Designing a nanobody against an actinomycete monooxygenase

This site on a monooxygenase from Actinomycetes poses a mixed chemical problem. Small hydrophobic side chains on a helix lie among arginines and glutamates, next to a serine-rich strand and an aromatic patch. A nanobody has to cover the nonpolar surface without leaving charges and polar groups buried and unpaired. All structures here are modeled, so every effect on binding is a prediction and not a measurement.

Target sequence: MSADQPGPASGGPATFVNSFTLRTSPEEFEDVFAHTARFMERQPGFLGYTLVRHLEKPHSYVNIARWSDVAAFRAAVGQTDFRPHAEALRAISTSSSNLYLERHSAIGEAR

Starting nanobody: EVQLVESGGGLVKPGGSLRLSCAASGFTISDGLMAWFRQAPGKEREFVSAITSDGFTLYADSVKGRFTISRDNAKNSLYLQMNSLRAEDTAVYYCAADLKGYYFGFDYFFDVWGQGTLVTVSS

Backbone model:
């Protein structure tokens, strides 16, 4: 029966990139973000994240999060329990987000 | 028709208190994110405080400990209690709502705004 699968909805691991411009202090943003991150860490298919701050612009942040596939990401952000997290982040920042398919990656060699 | 109407602004001395109200119509206030913003003359509008649909509150650092956001679902109204007011709090205060849910790929901004109420803190 597996031959009747519909066309693909995803192509493997996905990377979510969200760029923030803060309305509040970096410290408050990082605290609120940490609450959201703890929620996401429990979701099926979550692989990890890195939150970075612009070297020279302290109110400019990017979250780079990896998911097992697009469907896992969409399931996580579609939960009713996610809505308050999204609201909290939108209250204290503006953001622009995109979802990407992973193509190439490598880990540098230690000496 | 979705509307927000602020009231309660006025002139107050430094150290004083003032309570702003925002009456919502056309939607249920607990259905989305509610916030207060302010804009001082010659400055960009800035975030003051927010309350999420599930009741979590957030404050800008400059007002934390002095301002308290709340809502009354029965009156469909949002409030901002402002204590220990300073000259730097002088601004037009706006009530705003973000009623759209999260959907990745689009930035959501507050989509409903009031007309604003002037708060002047002056000796």
């Amino acid at each position: 029966m597996s031959a009747d699968q519909p066309g693909p909805a995803s192509g493997g691991p996905a990377t979510f990139v969200n760029s923030f411009t803060l309305r509040t202090s970096p410290e408050e943003f990082e605290d609120v973000f940490a609450h959201t991150a703890r929620f996401m860490e429990r979701q099926p298919g979550f692989l990890g994240y890195t939150l970075v701050r612009h070297l020279e612009k302290p109110h400019s942040y990017v979250n780079i999060a990896r998911w097992s596939d697009v469907a896992a990401f969409r399931a996580a952000v579609g939960q009713t329990d996610f809505r308050p997290h999204a609201e909290a982040l939108r209250a204290i920042s503006t953001s622009s987000s995109n979802l990407y398919l992973e193509r190439h990656s490598a880990i540098g060699e230690a000496r | 028709e979705v509307q927000l109407v602020e009231s309660g602004g006025g002139l107050v001395k430094p150290g004083g208190s003032l309570r702003l109200s925002c009456a919502a119509s056309g939607f249920t206030i607990s259905d989305g994110l509610m916030a207060w913003f302010r804009q001082a003359p010659g400055k960009e509008r800035e975030f003051v405080s927010a309350i999420t649909s599930d009741g979590f509150t957030l404050y800008a650092d400059s007002v934390k400990g002095r301002f308290t956001i709340s809502r009354d679902n029965a009156k469909n109204s949002l409030y901002l209690q402002m204590n220990s007011l300073r000259a730097e709090d002088t601004a037009v205060y706006y009530c705003a709502a973000d009623l759209k849910g999260y959907y990745f790929g689009f930035d959501y901004f507050f989509d409903v705004w009031g007309q604003g109420t002037l708060v002047t803190v002056s000796s």

Residues are numbered sequentially along each chain, with no antibody scheme. Each trial is compared with the template, the best design so far, which is initially the starting nanobody.

Trial 1 changes L to K at position 33 in CDR1 and Y to F at 102 in CDR3, and predicted affinity decreases sharply. In the template, L33 rests against target E87, R90 and A91, while Y102 meets target F82 and A86. The variant cannot be placed reliably. Lysine may be repelled by the target's R90, but neither change is tested alone.

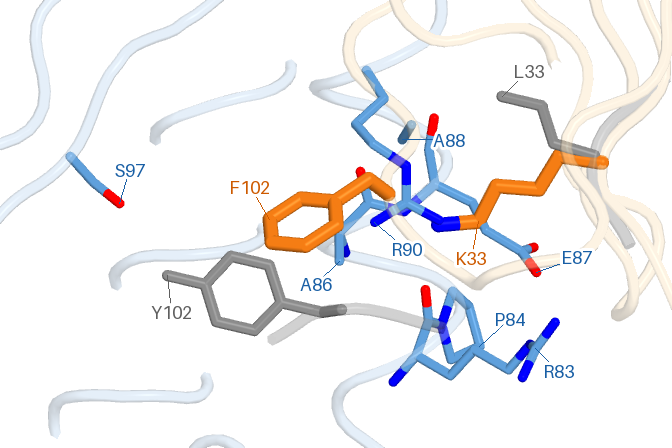
L to K at 33 and Y to F at 102, overlaid on the template pose near target E87 and R90, with old side chains gray, new ones orange and target residues blue. Here and below, any dashes link polar atoms that lie close in one sampled model; the description keeps to bonds found in a majority of the models.

Trial 2, A to V at position 50 in CDR2, is predicted to be very damaging. The alanine just grazes target A91. No dependable pose emerges for valine, but a likely explanation is that its branched side chain has no room against the helix.

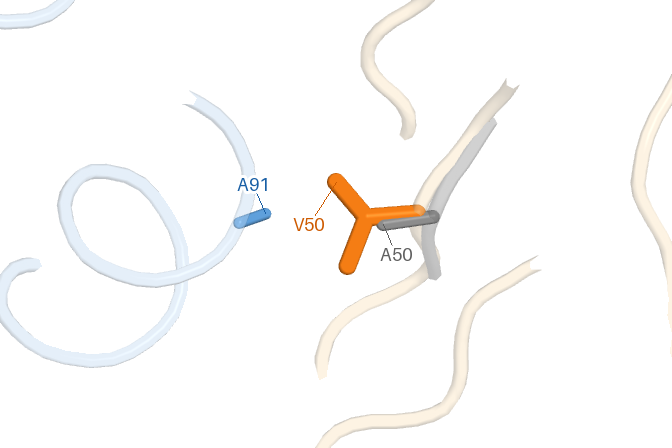
A to V at 50, overlaid on the template pose beside target A91.

In trial 3, L to V at position 58 and Y to R at 59, both in CDR2, decrease predicted affinity. L58 covers target A88 and I92, whereas Y59 only brushes target E28. The new contacts are uncertain, though the shorter valine may cover less of this hydrophobic surface.

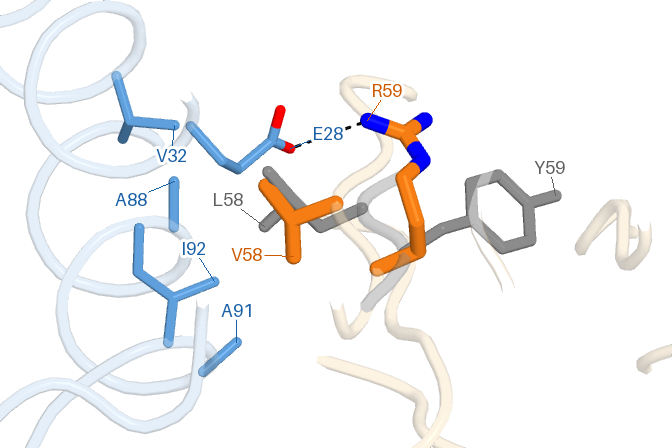
L to V at 58 and Y to R at 59, with target E28, A88 and I92.

Trial 4 pairs L to I at position 33 with T to P at 52 in CDR2, and is predicted to be severely damaging. Both original residues sit on the helix, T52 against target E87 and A88. Isoleucine branches closer to the backbone and proline restricts it, so either could spoil the fit, but the variant's pose is unresolved.

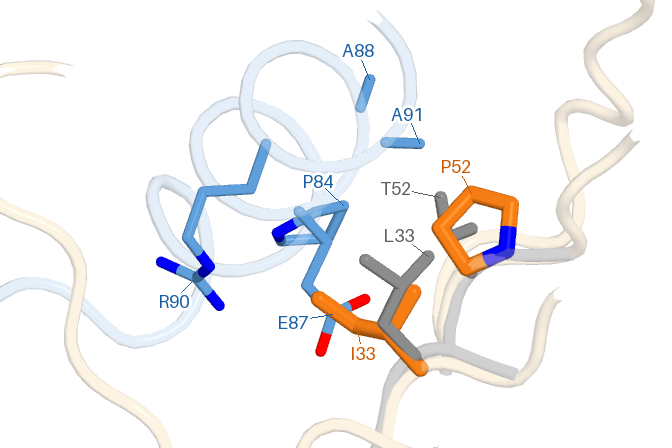
L to I at 33 and T to P at 52, overlaid on the template pose near target E87, A88 and A91.

Trial 5 combines T to Y at position 52 with K to E at 100, F to Y at 104 and F to Q at 110 in CDR3. Predicted affinity decreases greatly. Template F104 lies against target F16, F73 and L99, while binder K100 and F110 make little contact. Tyrosine may crowd the helix at binder position 52, but without a reliable pose the cause stays open.

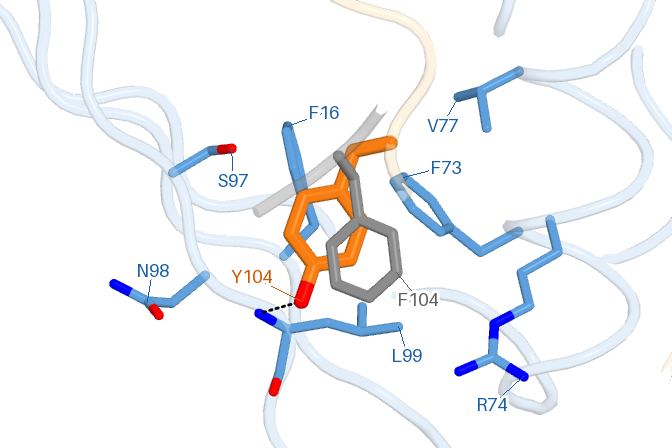
F to Y at 104, with target F16, F73 and L99.

Trial 6 changes T to K at position 52, D to N at 54, D to Q at 98 and F to I at 104, a set predicted to be highly damaging. Binder D54 touches target P84, and D98 in CDR3 forms a salt bridge with target R90. The new arrangement is uncertain, but neutral glutamine cannot preserve that charge pair, which is one plausible cost.

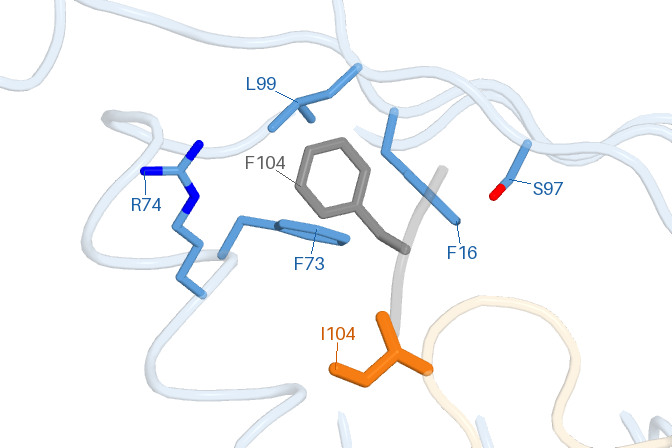
F to I at 104, overlaid on the template pose near target F16, F73 and L99.

With S to T at position 53 in CDR2, trial 7 decreases predicted affinity. The serine hydrogen-bonds to target E87 through both backbone and side chain. Threonine keeps a hydroxyl, but its extra methyl may disturb that geometry; the model is too uncertain to confirm this.

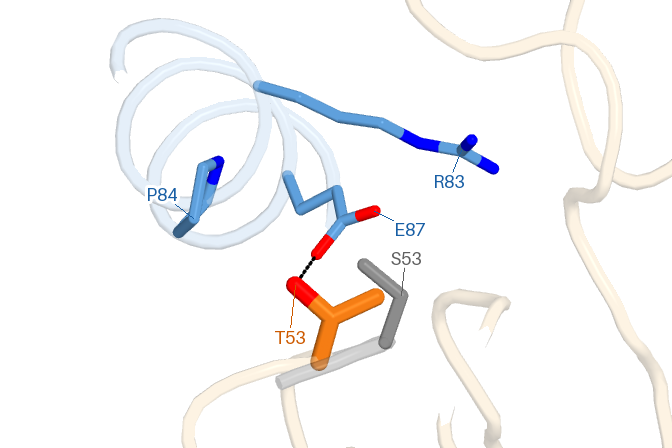
S to T at 53, with target R83, P84 and E87.

Trial 8 changes F to D at position 106 and Y to G at 108 in CDR3, and predicted affinity increases sharply. Neither ring has much contact with the target. In their place, D106 hydrogen-bonds to target S96 and the G108 backbone to target R23. Binder D107 trades contact with target S96 for a salt bridge to R90, and binder G105 gains a backbone-to-backbone bond with target S97. The pair seems to let the loop settle along the strand, and both changes enter the template.

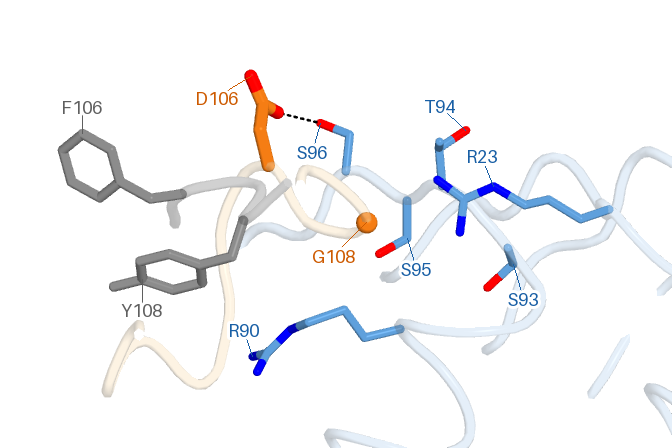
F to D at 106 and Y to G at 108 near target R23, R90 and S96, with the old binder overlaid on the new pose.

Trial 9, F to R at position 56 in CDR2 with G to S at 105, is predicted to be tolerated, leaving affinity about level. R56 reaches target H35, where phenylalanine only skims A88. However, S105 lacks glycine's bonds to target S97, and binder D107 loses its salt bridge. A gain and a loss may cancel, and the template stays as it is.

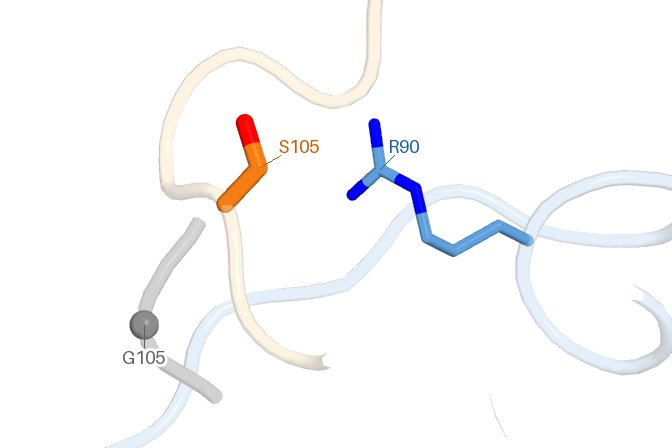
G to S at 105 near target R90, with the old binder overlaid on the new pose.

Trial 10 changes T to H at position 52, D to V at 54, Y to M at 103 and F to H at 104. Predicted affinity decreases steeply. These changes alter both CDR2's contacts with the helix and the ring that meets target F16 and F73. No trustworthy pose shows which matters more.

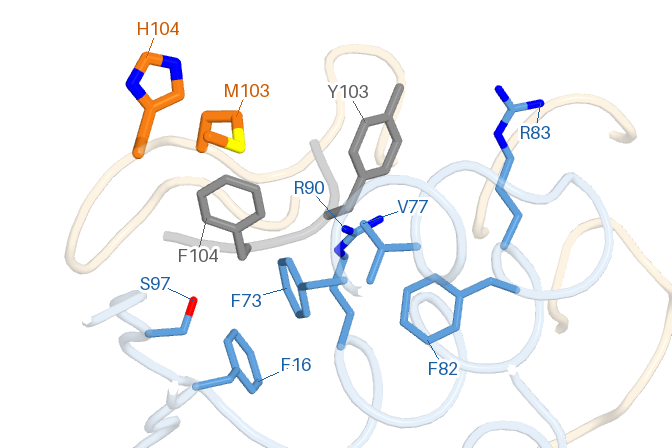
Y to M at 103 and F to H at 104, overlaid on the template pose near target F16, F73 and R90.

Trial 11 brings together T to P at position 52, F to Y at 56, K to N at 100 and Y to G at 102, and is predicted to be very damaging. P52 keeps contact with target E87 but loses A88, and Y56 finds no stable partner. N100 and G102 replace glancing contacts with backbone hydrogen bonds to target R90. Those bonds apparently cannot offset the cost, perhaps a poorer CDR2 fit.

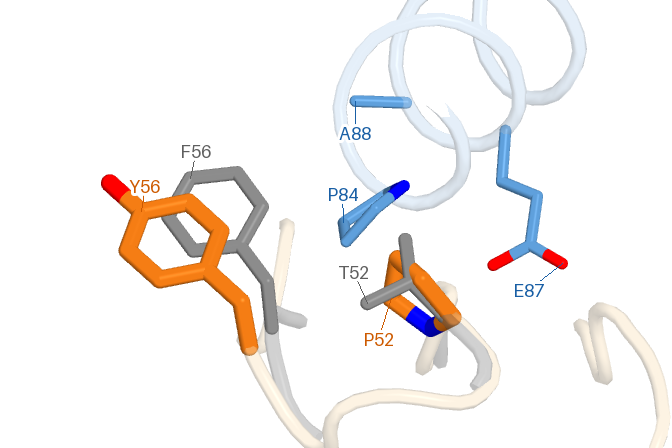
T to P at 52 and F to Y at 56, with target P84, E87 and A88.

In trial 12, G to Y at position 32 in CDR1, T to L at 52, F to Y at 104 and G to N at 108 greatly decrease predicted affinity. Y32 reaches target R83, and L52 and Y104 keep their predecessors' partners. But N108 loses the bond to target R23, G105 its backbone pairing with target S97, and L33 and D54 their respective contacts with target R90 and P84. Larger side chains may be displacing the loops.

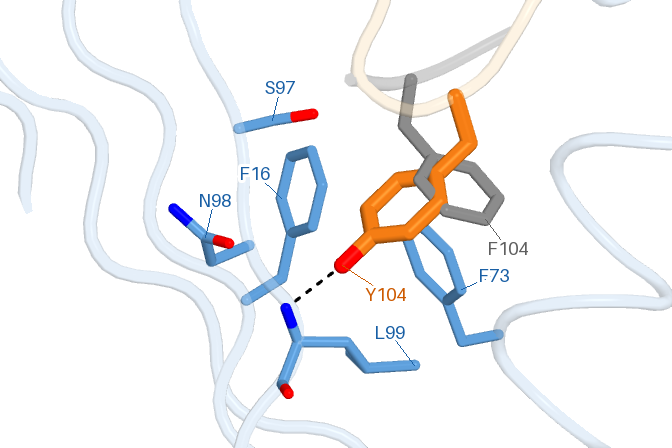
F to Y at 104, with target F16, F73 and S97.

Trial 13 makes the L to V change at position 58 alone, and it is predicted to be damaging. In this template leucine contacts target A88. Valine meets target I92 instead, while binder F56 settles against target V32 and A88. Together with trial 3, this suggests that leucine's longer reach suits the helix.

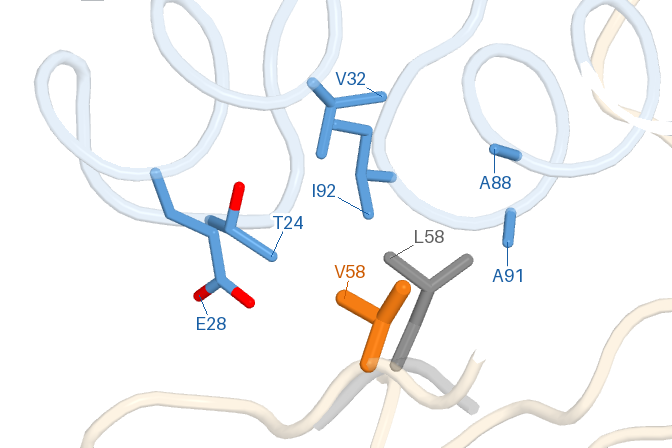
L to V at 58, with target V32, A88 and I92.

Trial 14 makes the F to R change at position 56 alone, and it is predicted to be advantageous. A faint contact with target A88 gives way to packing against H35, probably because the long, flexible arginine can reach that neighboring helix. R56 joins the template. The comparison also suggests that G to S at 105 offsets this benefit in trial 9.

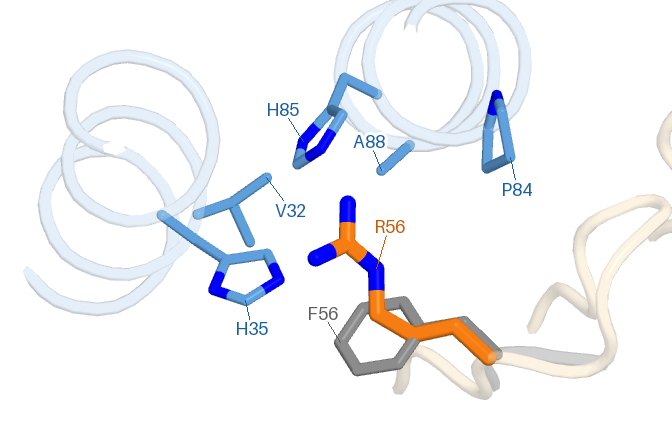
F to R at 56, with target V32, H35 and A88.

Trial 15 changes G to S at position 32, Y to G at 102, F to Y at 104 and G to S at 105, and predicted affinity increases. S32 stays marginal, but CDR3 rearranges. Position 102 exchanges packing against target V77 and F82 for a backbone bond to R90, as binder K100 and G101 lose theirs. Y104 leaves the aromatic patch, and Y103 takes over against target F16, F73 and V77. Here S105 retains the bonds to target S97, so its effect appears to depend on its neighbors. All four changes are carried forward, though none can be credited individually.

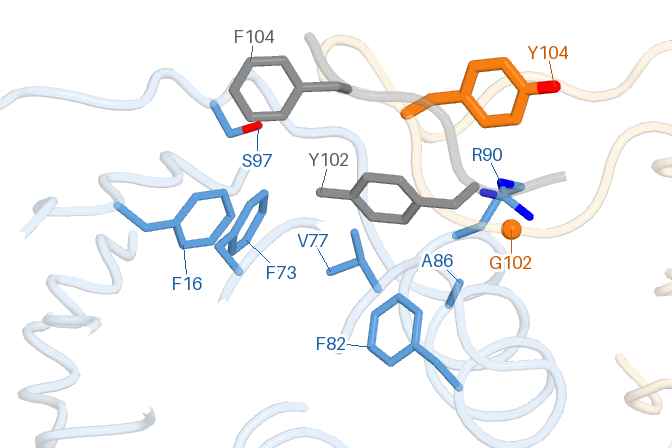
Y to G at 102 and F to Y at 104, with target F16, F73, V77 and R90.

Trial 16 changes R to Y at position 56, S to D at 105, D to G at 107 and F to I at 110, and predicted affinity decreases heavily. The original residues engage target H35, S97, R90 and A91, respectively. Glycine cannot form the salt bridge that D107 makes, a plausible contributor, although the variant has no reliable pose. The template is retained.

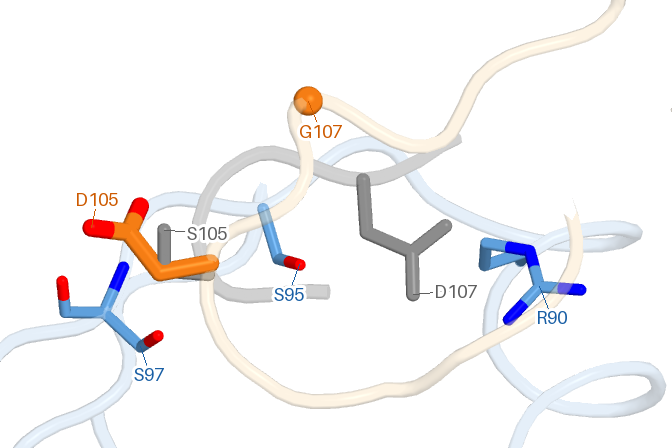
S to D at 105 and D to G at 107, with target R90, S95 and S97.

The best design overall is that of trial 15, with predicted affinity far above the start. It carries S32, R56, G102, Y104, S105, D106 and G108.

Final nanobody: EVQLVESGGGLVKPGGSLRLSCAASGFTISDSLMAWFRQAPGKEREFVSAITSDGRTLYADSVKGRFTISRDNAKNSLYLQMNSLRAEDTAVYYCAADLKGGYYSDDGFFDVWGQGTLVTVSS

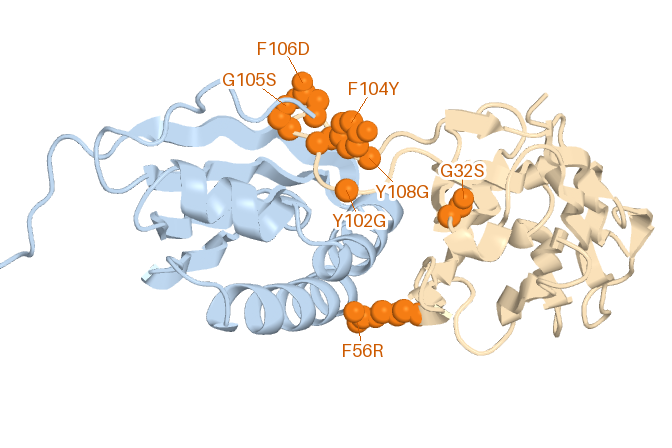
The final complex, with the target pale blue, the binder pale orange and side chains that differ from the start as orange spheres.

Against the target helix bearing E87, A88, A91 and I92, the predictions favor a close fit: leucines at binder positions 33 and 58, phenylalanines at 47 and 110, and small residues at A50, T52 and S53. They disfavor valine at 50 or 58 and threonine at 53. Every variant that replaces T52 fares much worse, although that position never changes alone. Around the helix, the favored design sets D98 and D107 against target R90, K64 against target E28 and R56 against target H35, and both variants that remove one of those aspartates do poorly.

Along the target strand, the predictions favor a CDR3 that can hydrogen-bond through its backbone to target S95 and S97, with aspartate at 106 and glycine at 108 in place of aromatic rings. A ring is better placed over target F16 and F73, supplied from binder position 103 or 104 according to the shape of the loop.